What shapes a nanobody's fit to a DUF2621 family protein

The starting design is a 123-residue nanobody (VHH) set against a DUF2621 family protein from an Omnitrophica bacterium. The target sequence may be just one domain of that protein.

Target: MDVKWDQKTKEHFDQIITNLPQFHRSIAEQLVKESAESLARERNSQSVQENDLVIAFFNEVPPAFKDMMKRLFNQQGIDYTKYVKE

Starting nanobody: QVQLQESGGGLVQAGGSLRLTCALSERDLSGYALGWFRQPPGKEREFVASLKVSTGSTHYTDSVKGRFTISRDNAENTLYLQMNSLKTEDTAVYYCAAAFIRLPSDGEPAEYWGQGTQVTVSS

Here is the predicted structure of the unmutated complex.
């Protein structure tokens, strides 16, 4: 059961993970992708959207990366506060 | 702060097997993921396999699933990559790595890398 990705959301995902150190990038790619797709399925969506991506990152990325994630979302023009509380 | 030293690389014929070994300087790695990466000739370094120390869970890139096995020996403080059914496409410099993934502590996420060991698979 493959869930497609919204193109803009996929571009944001790809751009964000390139800012992580290489091993952390591999970990984030595996965990965040799986989580975002699961969230989309739980909402009965055929595609991963911005809300799924933001929630998945904050759920899966270690707390030490939290400030970096906020900066990266802002750089992409994503208002992450719409989806997660601080 | 984590030192990693790979060994076990060499020449092997396609279809053969090889086991890579990574000696780790630090014994308490409970907050880490450990892994193997490889850099094929003329290509960027790519993920091969990882092991999360706290849970023992493993992940593999699709091209090596069923052929490669990552494992850890706590008594020897070593990480292994057992490579079976080797293909010419597996030719690369293989790197052992450690990534710190559990913090509440303040500080930049840390990664540590070995120097690499050459694996050459001939047809």
């Amino acid at each position: 059961m493959d869930v497609k990705w919204d193109q803009k959301t996929k571009e944001h995902f790809d751009q964000i993970i390139t800012n992580l150190p290489q091993f952390h990038r591999s970990i984030a790619e595996q965990l965040v992708k799986e989580s975002a797709e699961s969230l989309a399925r739980e909402r009965n969506s055929q595609s991963v959207q911005e809300n799924d991506l933001v929630i998945a990152f904050f759920n899966e990325v270690p707390p030490a990366f939290k400030d970096m994630m906020k900066r990266l979302f802002n750089q992409q023009g994503i208002d992450y506060t719409k989806y997660v509380k601080e | 702060q984590v030192q990693l030293q790979e060994s076990g690389g060499g020449l092997v014929q396609a279809g053969g097997s090889l086991r890579l070994t990574c000696a780790l300087s630090e014994r308490d790695l409970s907050g880490y993921a450990l892994g193997w990466f490889r850099q094929p000739p003329g290509k960027e370094r790519e993920f091969v396999a990882s092991l999360k120390v706290s849970t023992g869970s493993t992940h593999y890139t699709d091209s090596v699933k069923g052929r490669f096995t990552i494992s850890r020996d706590n008594a020897e403080n070593t990480l292994y990559l057992q490579m079976n059914s080797l293909k010419t496409e597996d030719t690369a410099v293989y790197y052992c790595a450690a990534a710190f993934i559990r913090l509440p502590s303040d500080g930049e996420p840390a990664e540590y890398w070995g120097q690499g060991t050459q694996v050459t698979v001939s047809s």

Everything here comes from modeled complexes, so both structures and outcomes are computed rather than measured. Numbering runs sequentially along each chain, without an antibody scheme.

The nanobody sits over a target helix, using its framework face as well as its CDR loops. Binder A33, F37, S50, A97 and A99 surround target F23. Binder E111 lies against target P21, F23 and H24, hydrogen bonding to the backbone of Q22, F23 and H24 and also to the H24 side chain. Binder R45 hydrogen bonds to target Q22, with binder W113 alongside. Further out, binder F47 meets target S26 and Q30, and binder P109 meets target H24 and F65.

1. If H59Q is tested, it should come out behind the running best, which is the starting design. Binder H59 in CDR2 rests against target Q30, and glutamine keeps that contact, while binder W113 gains one with target F23. The contacts don't explain the drop, though a flexible amide may sit less securely here than a flat ring. H59 stays.

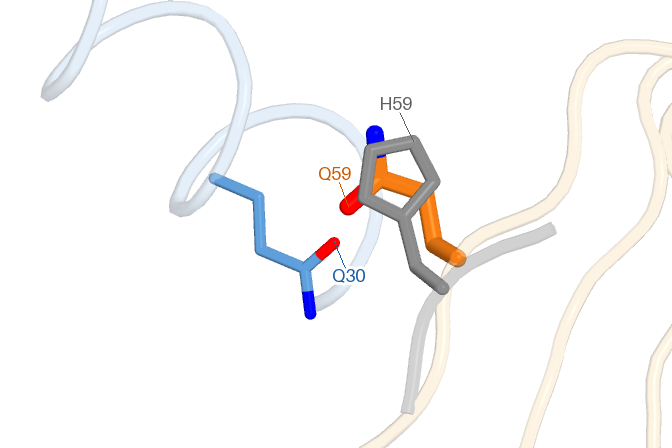
H59Q beside target Q30, with the old side chain in gray, the new one in orange and target residues in blue. Throughout, dashed lines are the polar contacts of just the one model drawn; the discussion ignores those that don't recur across predictions.

2. Computed for F100W: about the same binding to the target. This CDR3 residue hydrogen bonds to target H24 through its backbone, which tryptophan does just as phenylalanine does, so the ring probably matters little. Binder F37, L103 and W113 pick up contacts with target S26, P63 and F23 respectively, to no clear benefit. The swap is not kept.

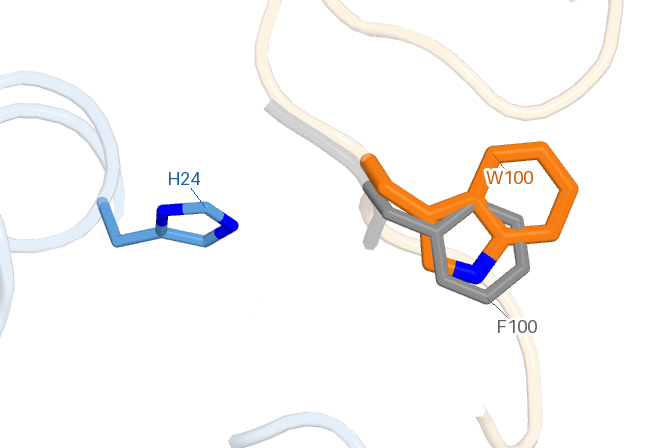
F100W shown with target H24.

3. Next to the running best, the E111Y variant is predicted to bind far worse. The CDR3 glutamate gathers a cluster of hydrogen bonds from target Q22 to H24, and with tyrosine the model finds no reliable placement for the binder. A carboxylate suits the exposed backbone NH groups at the start of a helix, and a bulky, neutral ring likely cannot stand in for it.

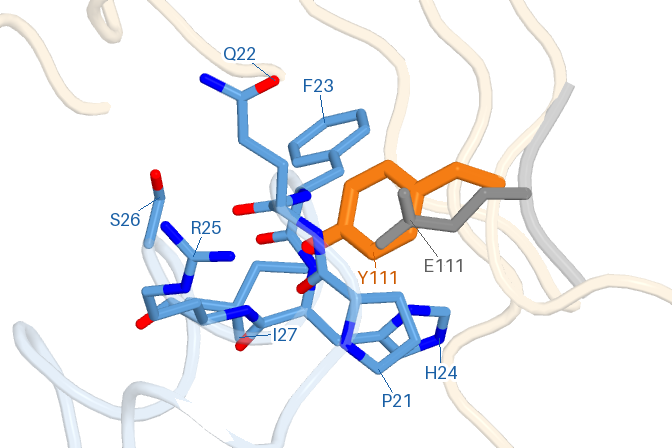
E111Y laid onto the earlier design's pose, with target P21 through I27.

4. If S50E/A98G is tested, it should land far behind the running best. Binder S50 in CDR2 lies against target F23, while A98 in CDR3 only grazes it, and the variant has no dependable docking position. Glutamate may force a charge against the ring, or glycine may loosen the base of CDR3. The two effects can't be separated here.

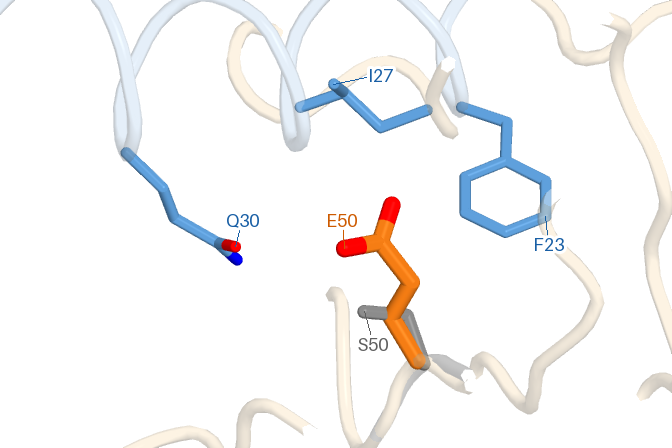
S50E laid onto the earlier design's pose, with target F23, I27 and Q30.

5. Computed for G35M/S50V: much weaker binding. Binder G35 in CDR1 just brushes target F23, and binder S50 sits against it. Both swaps add hydrophobic bulk, which sounds appealing beside a phenylalanine, yet the complex no longer settles into a trustworthy arrangement. They may fill space that the ring needs, although neither can be blamed individually.

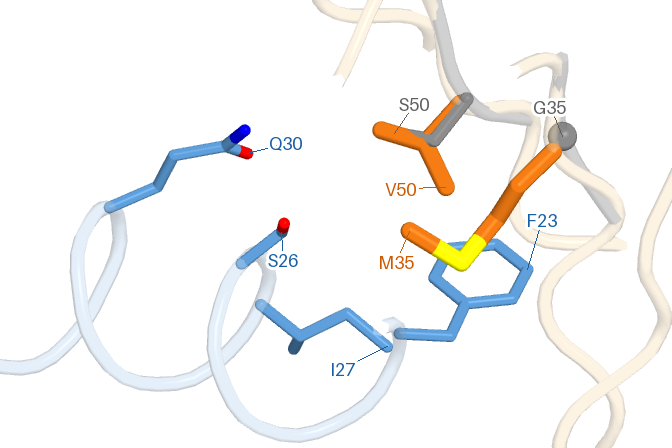
G35M/S50V laid onto the earlier design's pose, with target F23, S26, I27 and Q30.

6. Against the running best, the A33D variant is expected to bind far worse. The methyl group of this CDR1 alanine touches target F23, and with aspartate the binding position becomes uncertain. Burying a carboxylate beside a nonpolar ring means stripping away its water with little in return, which is a plausible cause.

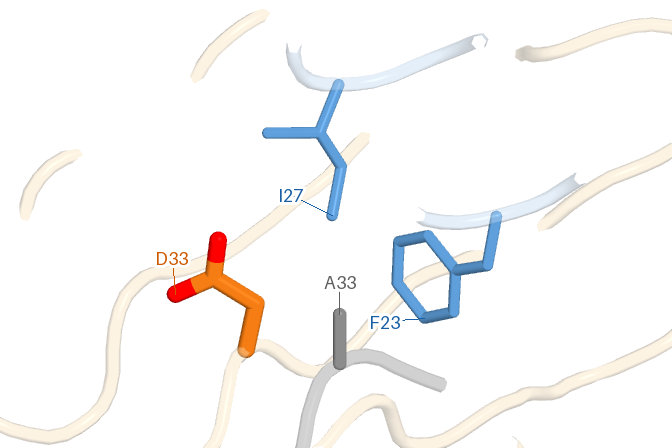
A33D shown with target F23 and I27.

7. If E111Q is tested, it should fall behind the running best. Glutamine has nearly the shape of glutamate, but it is neutral and trades one acceptor oxygen for a donor group. The model can no longer place the binder with confidence. Together with the tyrosine result, this suggests that the hydrogen bonds around target Q22, F23 and H24 depend on the carboxylate itself.

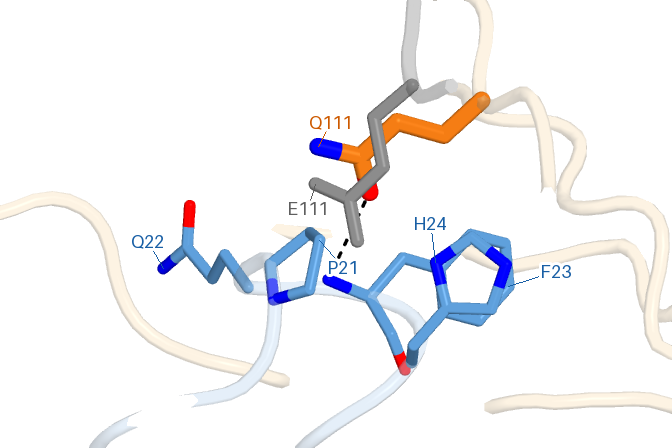
E111Q shown with target P21, Q22, F23 and H24.

8. Computed for L103E/A110L: tighter binding, so this pair of CDR3 swaps becomes the running best. Binder L103 only skims target P63 and A64, whereas E103 settles against P63. Binder A110 hardly reaches target H24, whereas L110 lies against target F65. Binder P104 also gains target A64, while binder P109 loses target H24 and F65. CDR3 appears to rearrange over this nonpolar target loop, a natural partner for leucine, but neither swap can take the credit alone.

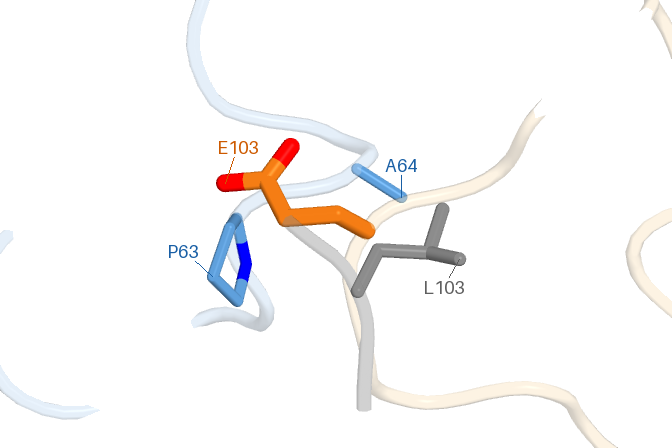
L103E shown with target P63 and A64.

9. Next to the running best, the H59Y/F100Y variant is predicted to bind about equally well. Binder Y59 rests against target Q30 as the histidine does, and binder Y100 keeps the backbone hydrogen bond to target H24. Both swaps exchange one flat ring for another and leave the contacts intact, which fits the level result. Neither is carried forward.

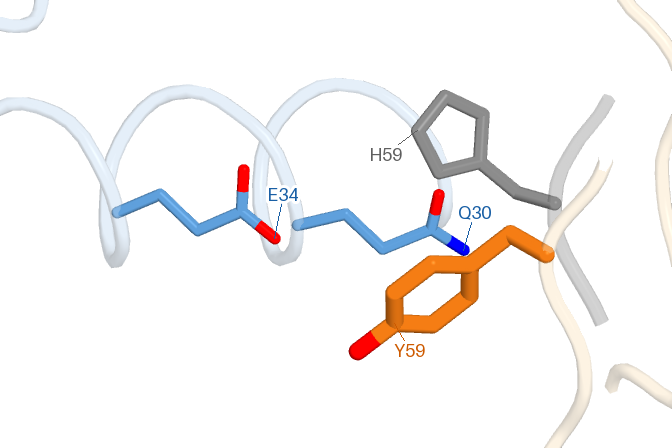
H59Y shown with target Q30 and E34.

10. If I101L is tested, it should come out ahead, and it becomes the running best. Isoleucine at this CDR3 position presses against target P62, while leucine has only glancing contact with target H24, I27, P62 and P63. Binder E103 also loses its contact with target P63. The contacts don't account for the gain. Moving the side chain's branch away from the backbone may let the loop sit more comfortably.

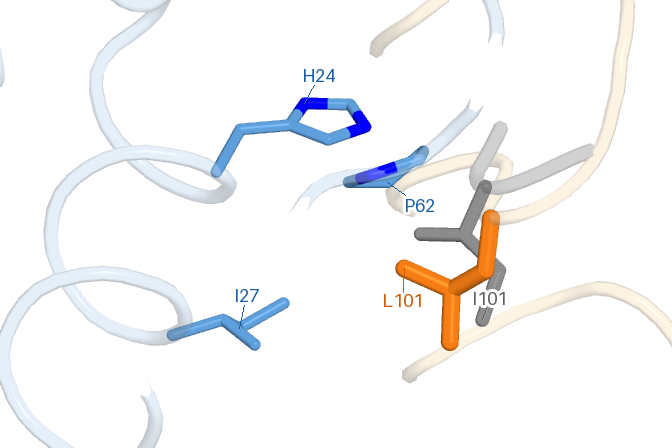
I101L shown with target H24, I27 and P62.

11. Computed for F100Y on its own: essentially unaltered binding. The backbone hydrogen bond from binder position 100 to target H24 persists, and the added hydroxyl finds no new partner on the target. All three aromatics tried here behave alike, as you would expect if the main chain does the work. F100 stays.

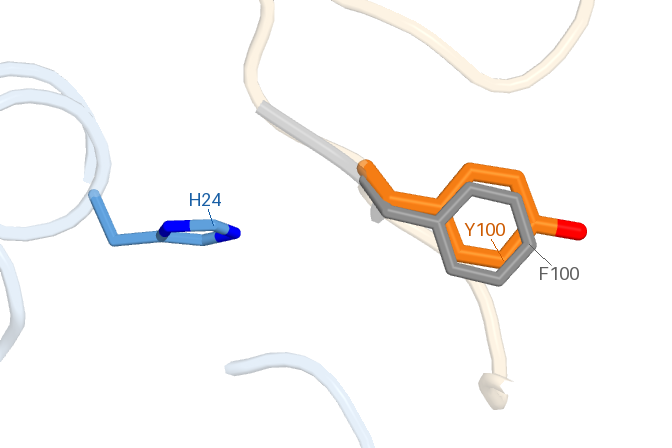
F100Y shown with target H24.

12. Compared with the running best, the K52R variant should bind about as well. This CDR2 lysine has no lasting contact with the target, and arginine only brushes target I27 and L31. Those hydrocarbon side chains offer a guanidinium group no charged or hydrogen bonding partner, so the extra reach seems to buy nothing. K52 is retained.

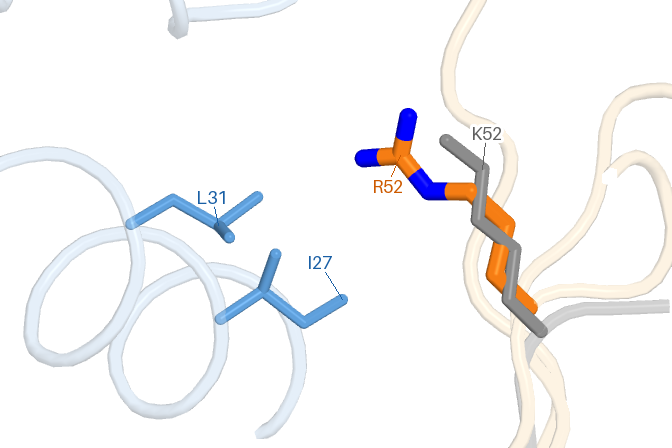
K52R shown with target I27 and L31.

13. If A99N is tested, it should finish far behind the running best. Binder A99 in CDR3 is tucked against target F23 and H24. Asparagine keeps both contacts and even adds a hydrogen bond to H24, but binder A33 loses touch with target F23. The larger, polar side chain probably disturbs the seating of that ring, at a cost the new bond cannot repay.

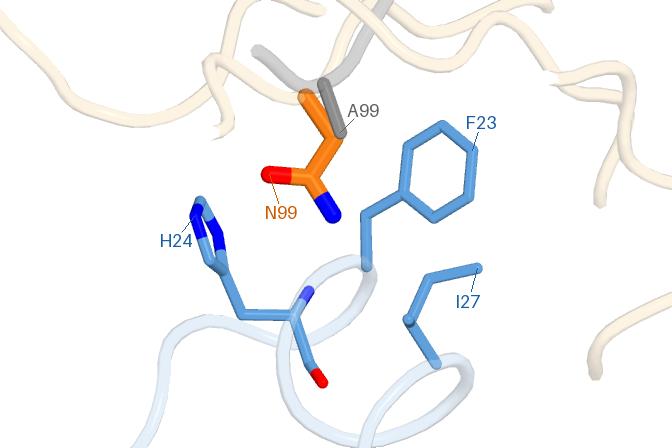
A99N shown with target F23, H24 and I27.

14. Computed for R102G: tighter binding, and the swap joins the running best. The CDR3 arginine makes no consistent contact with the target, and glycine comes only lightly against target P63 and A64. Such faint contact is not much of an explanation. Glycine may allow a backbone turn that suits the target loop, or it may help to shed a long, charged side chain with no target partner.

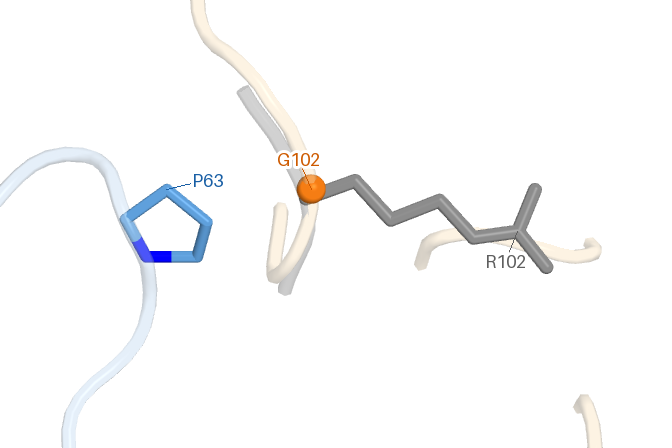
R102G shown with target P63.

15. Next to the running best, the L34R variant is predicted to bind far worse. Either residue at this CDR1 position only grazes target F23. Binder Y32 gains contacts with target H24, I27 and P62, but binder R45 loses its snug fit with target Q22, as does binder L110 with target A64. This position normally points into the nanobody's core, so a buried charge may distort the binding face.

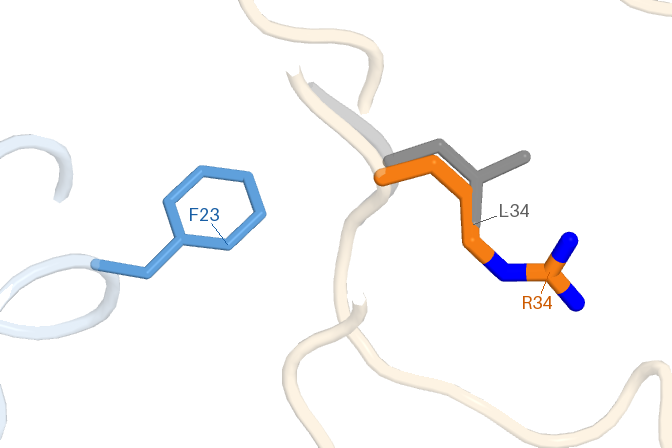
L34R shown with target F23.

16. If G35I is tested, it should trail the running best by a wide margin. Binder G35 lies just within reach of target F23, and isoleucine leaves the model without a credible docked arrangement. This time the swap at position 35 stands alone. It suggests that the absence of a side chain makes room for the ring, which also fits the earlier variant containing methionine.

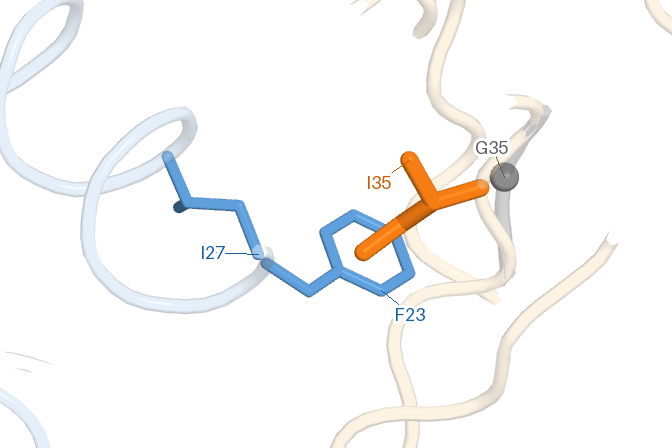
G35I laid onto the earlier design's pose, with target F23 and I27.

17. Computed for A99K: much weaker binding. Where the binder's alanine fits against target F23 and H24, lysine brings a long chain and a positive charge, and no convincing placement emerges. With asparagine also faring badly, the simplest reading is that this spot has little tolerance for larger, polar side chains.

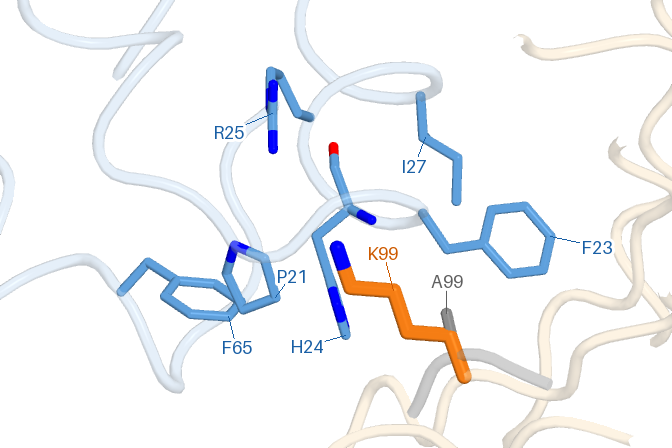
A99K laid onto the earlier design's pose, with target P21, F23, H24, R25, I27 and F65.

18. Against the running best, the P104R variant is expected to bind worse. The CDR3 proline rests on target A64, which arginine scarcely reaches. Binder L110 loses target A64 and F65, and binder H59 loses a hydrogen bond to target Q30, while binder P109 moves against target P21, H24 and F65. Proline's rigidity probably helps hold the loop so that L110 meets the target. P104 stays.

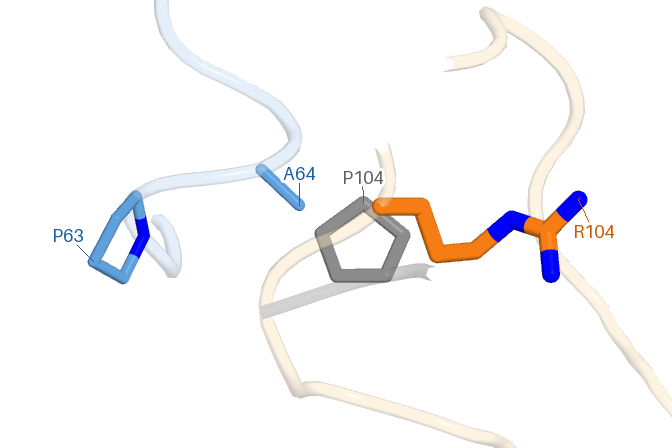
P104R shown with target P63 and A64.

The best design overall carries I101L/R102G/L103E/A110L, all in CDR3. It is predicted to bind far better than the starting design, and its interface is modeled with confidence.

Final sequence: QVQLQESGGGLVQAGGSLRLTCALSERDLSGYALGWFRQPPGKEREFVASLKVSTGSTHYTDSVKGRFTISRDNAENTLYLQMNSLKTEDTAVYYCAAAFLGEPSDGEPLEYWGQGTQVTVSS

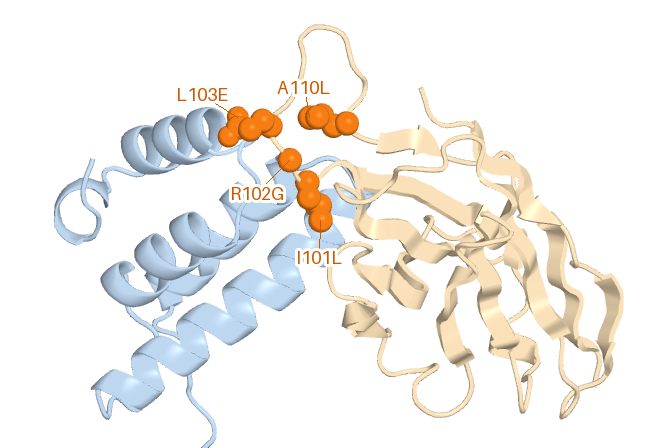
The whole final complex, with the target in pale blue, the binder in pale orange and the side chains that differ from the start as orange spheres.

The predictions favor, above all, a roomy, uncharged pocket for target F23. Binder A33, G35, S50, A97 and A99 supply small residues, with aromatic F37 and W113 alongside. Every variant that adds bulk or charge at 33, 35, 50 or 99 fares much worse, although position 50 is only changed in pairs. Neighboring L34 is best left hydrophobic.

They also favor a carboxylate at binder 111, facing the target's F23 and H24 backbone and the H24 side chain, where even glutamine falls short. Binder R45 hydrogen bonds to target Q22, though no swap probes it. A flat ring appears to suit binder 59 beside target Q30, and any of the aromatics tried serves at 100.

The predicted gains come from the CDR3 stretch facing target P62 to F65. There the models prefer leucine at 101, glycine at 102, a retained proline at 104, and E103 paired with L110 against target P63, A64 and F65. Avoid crowding target F23, burying charges or neutralizing binder E111, even when a swap offers an extra contact or hydrogen bond.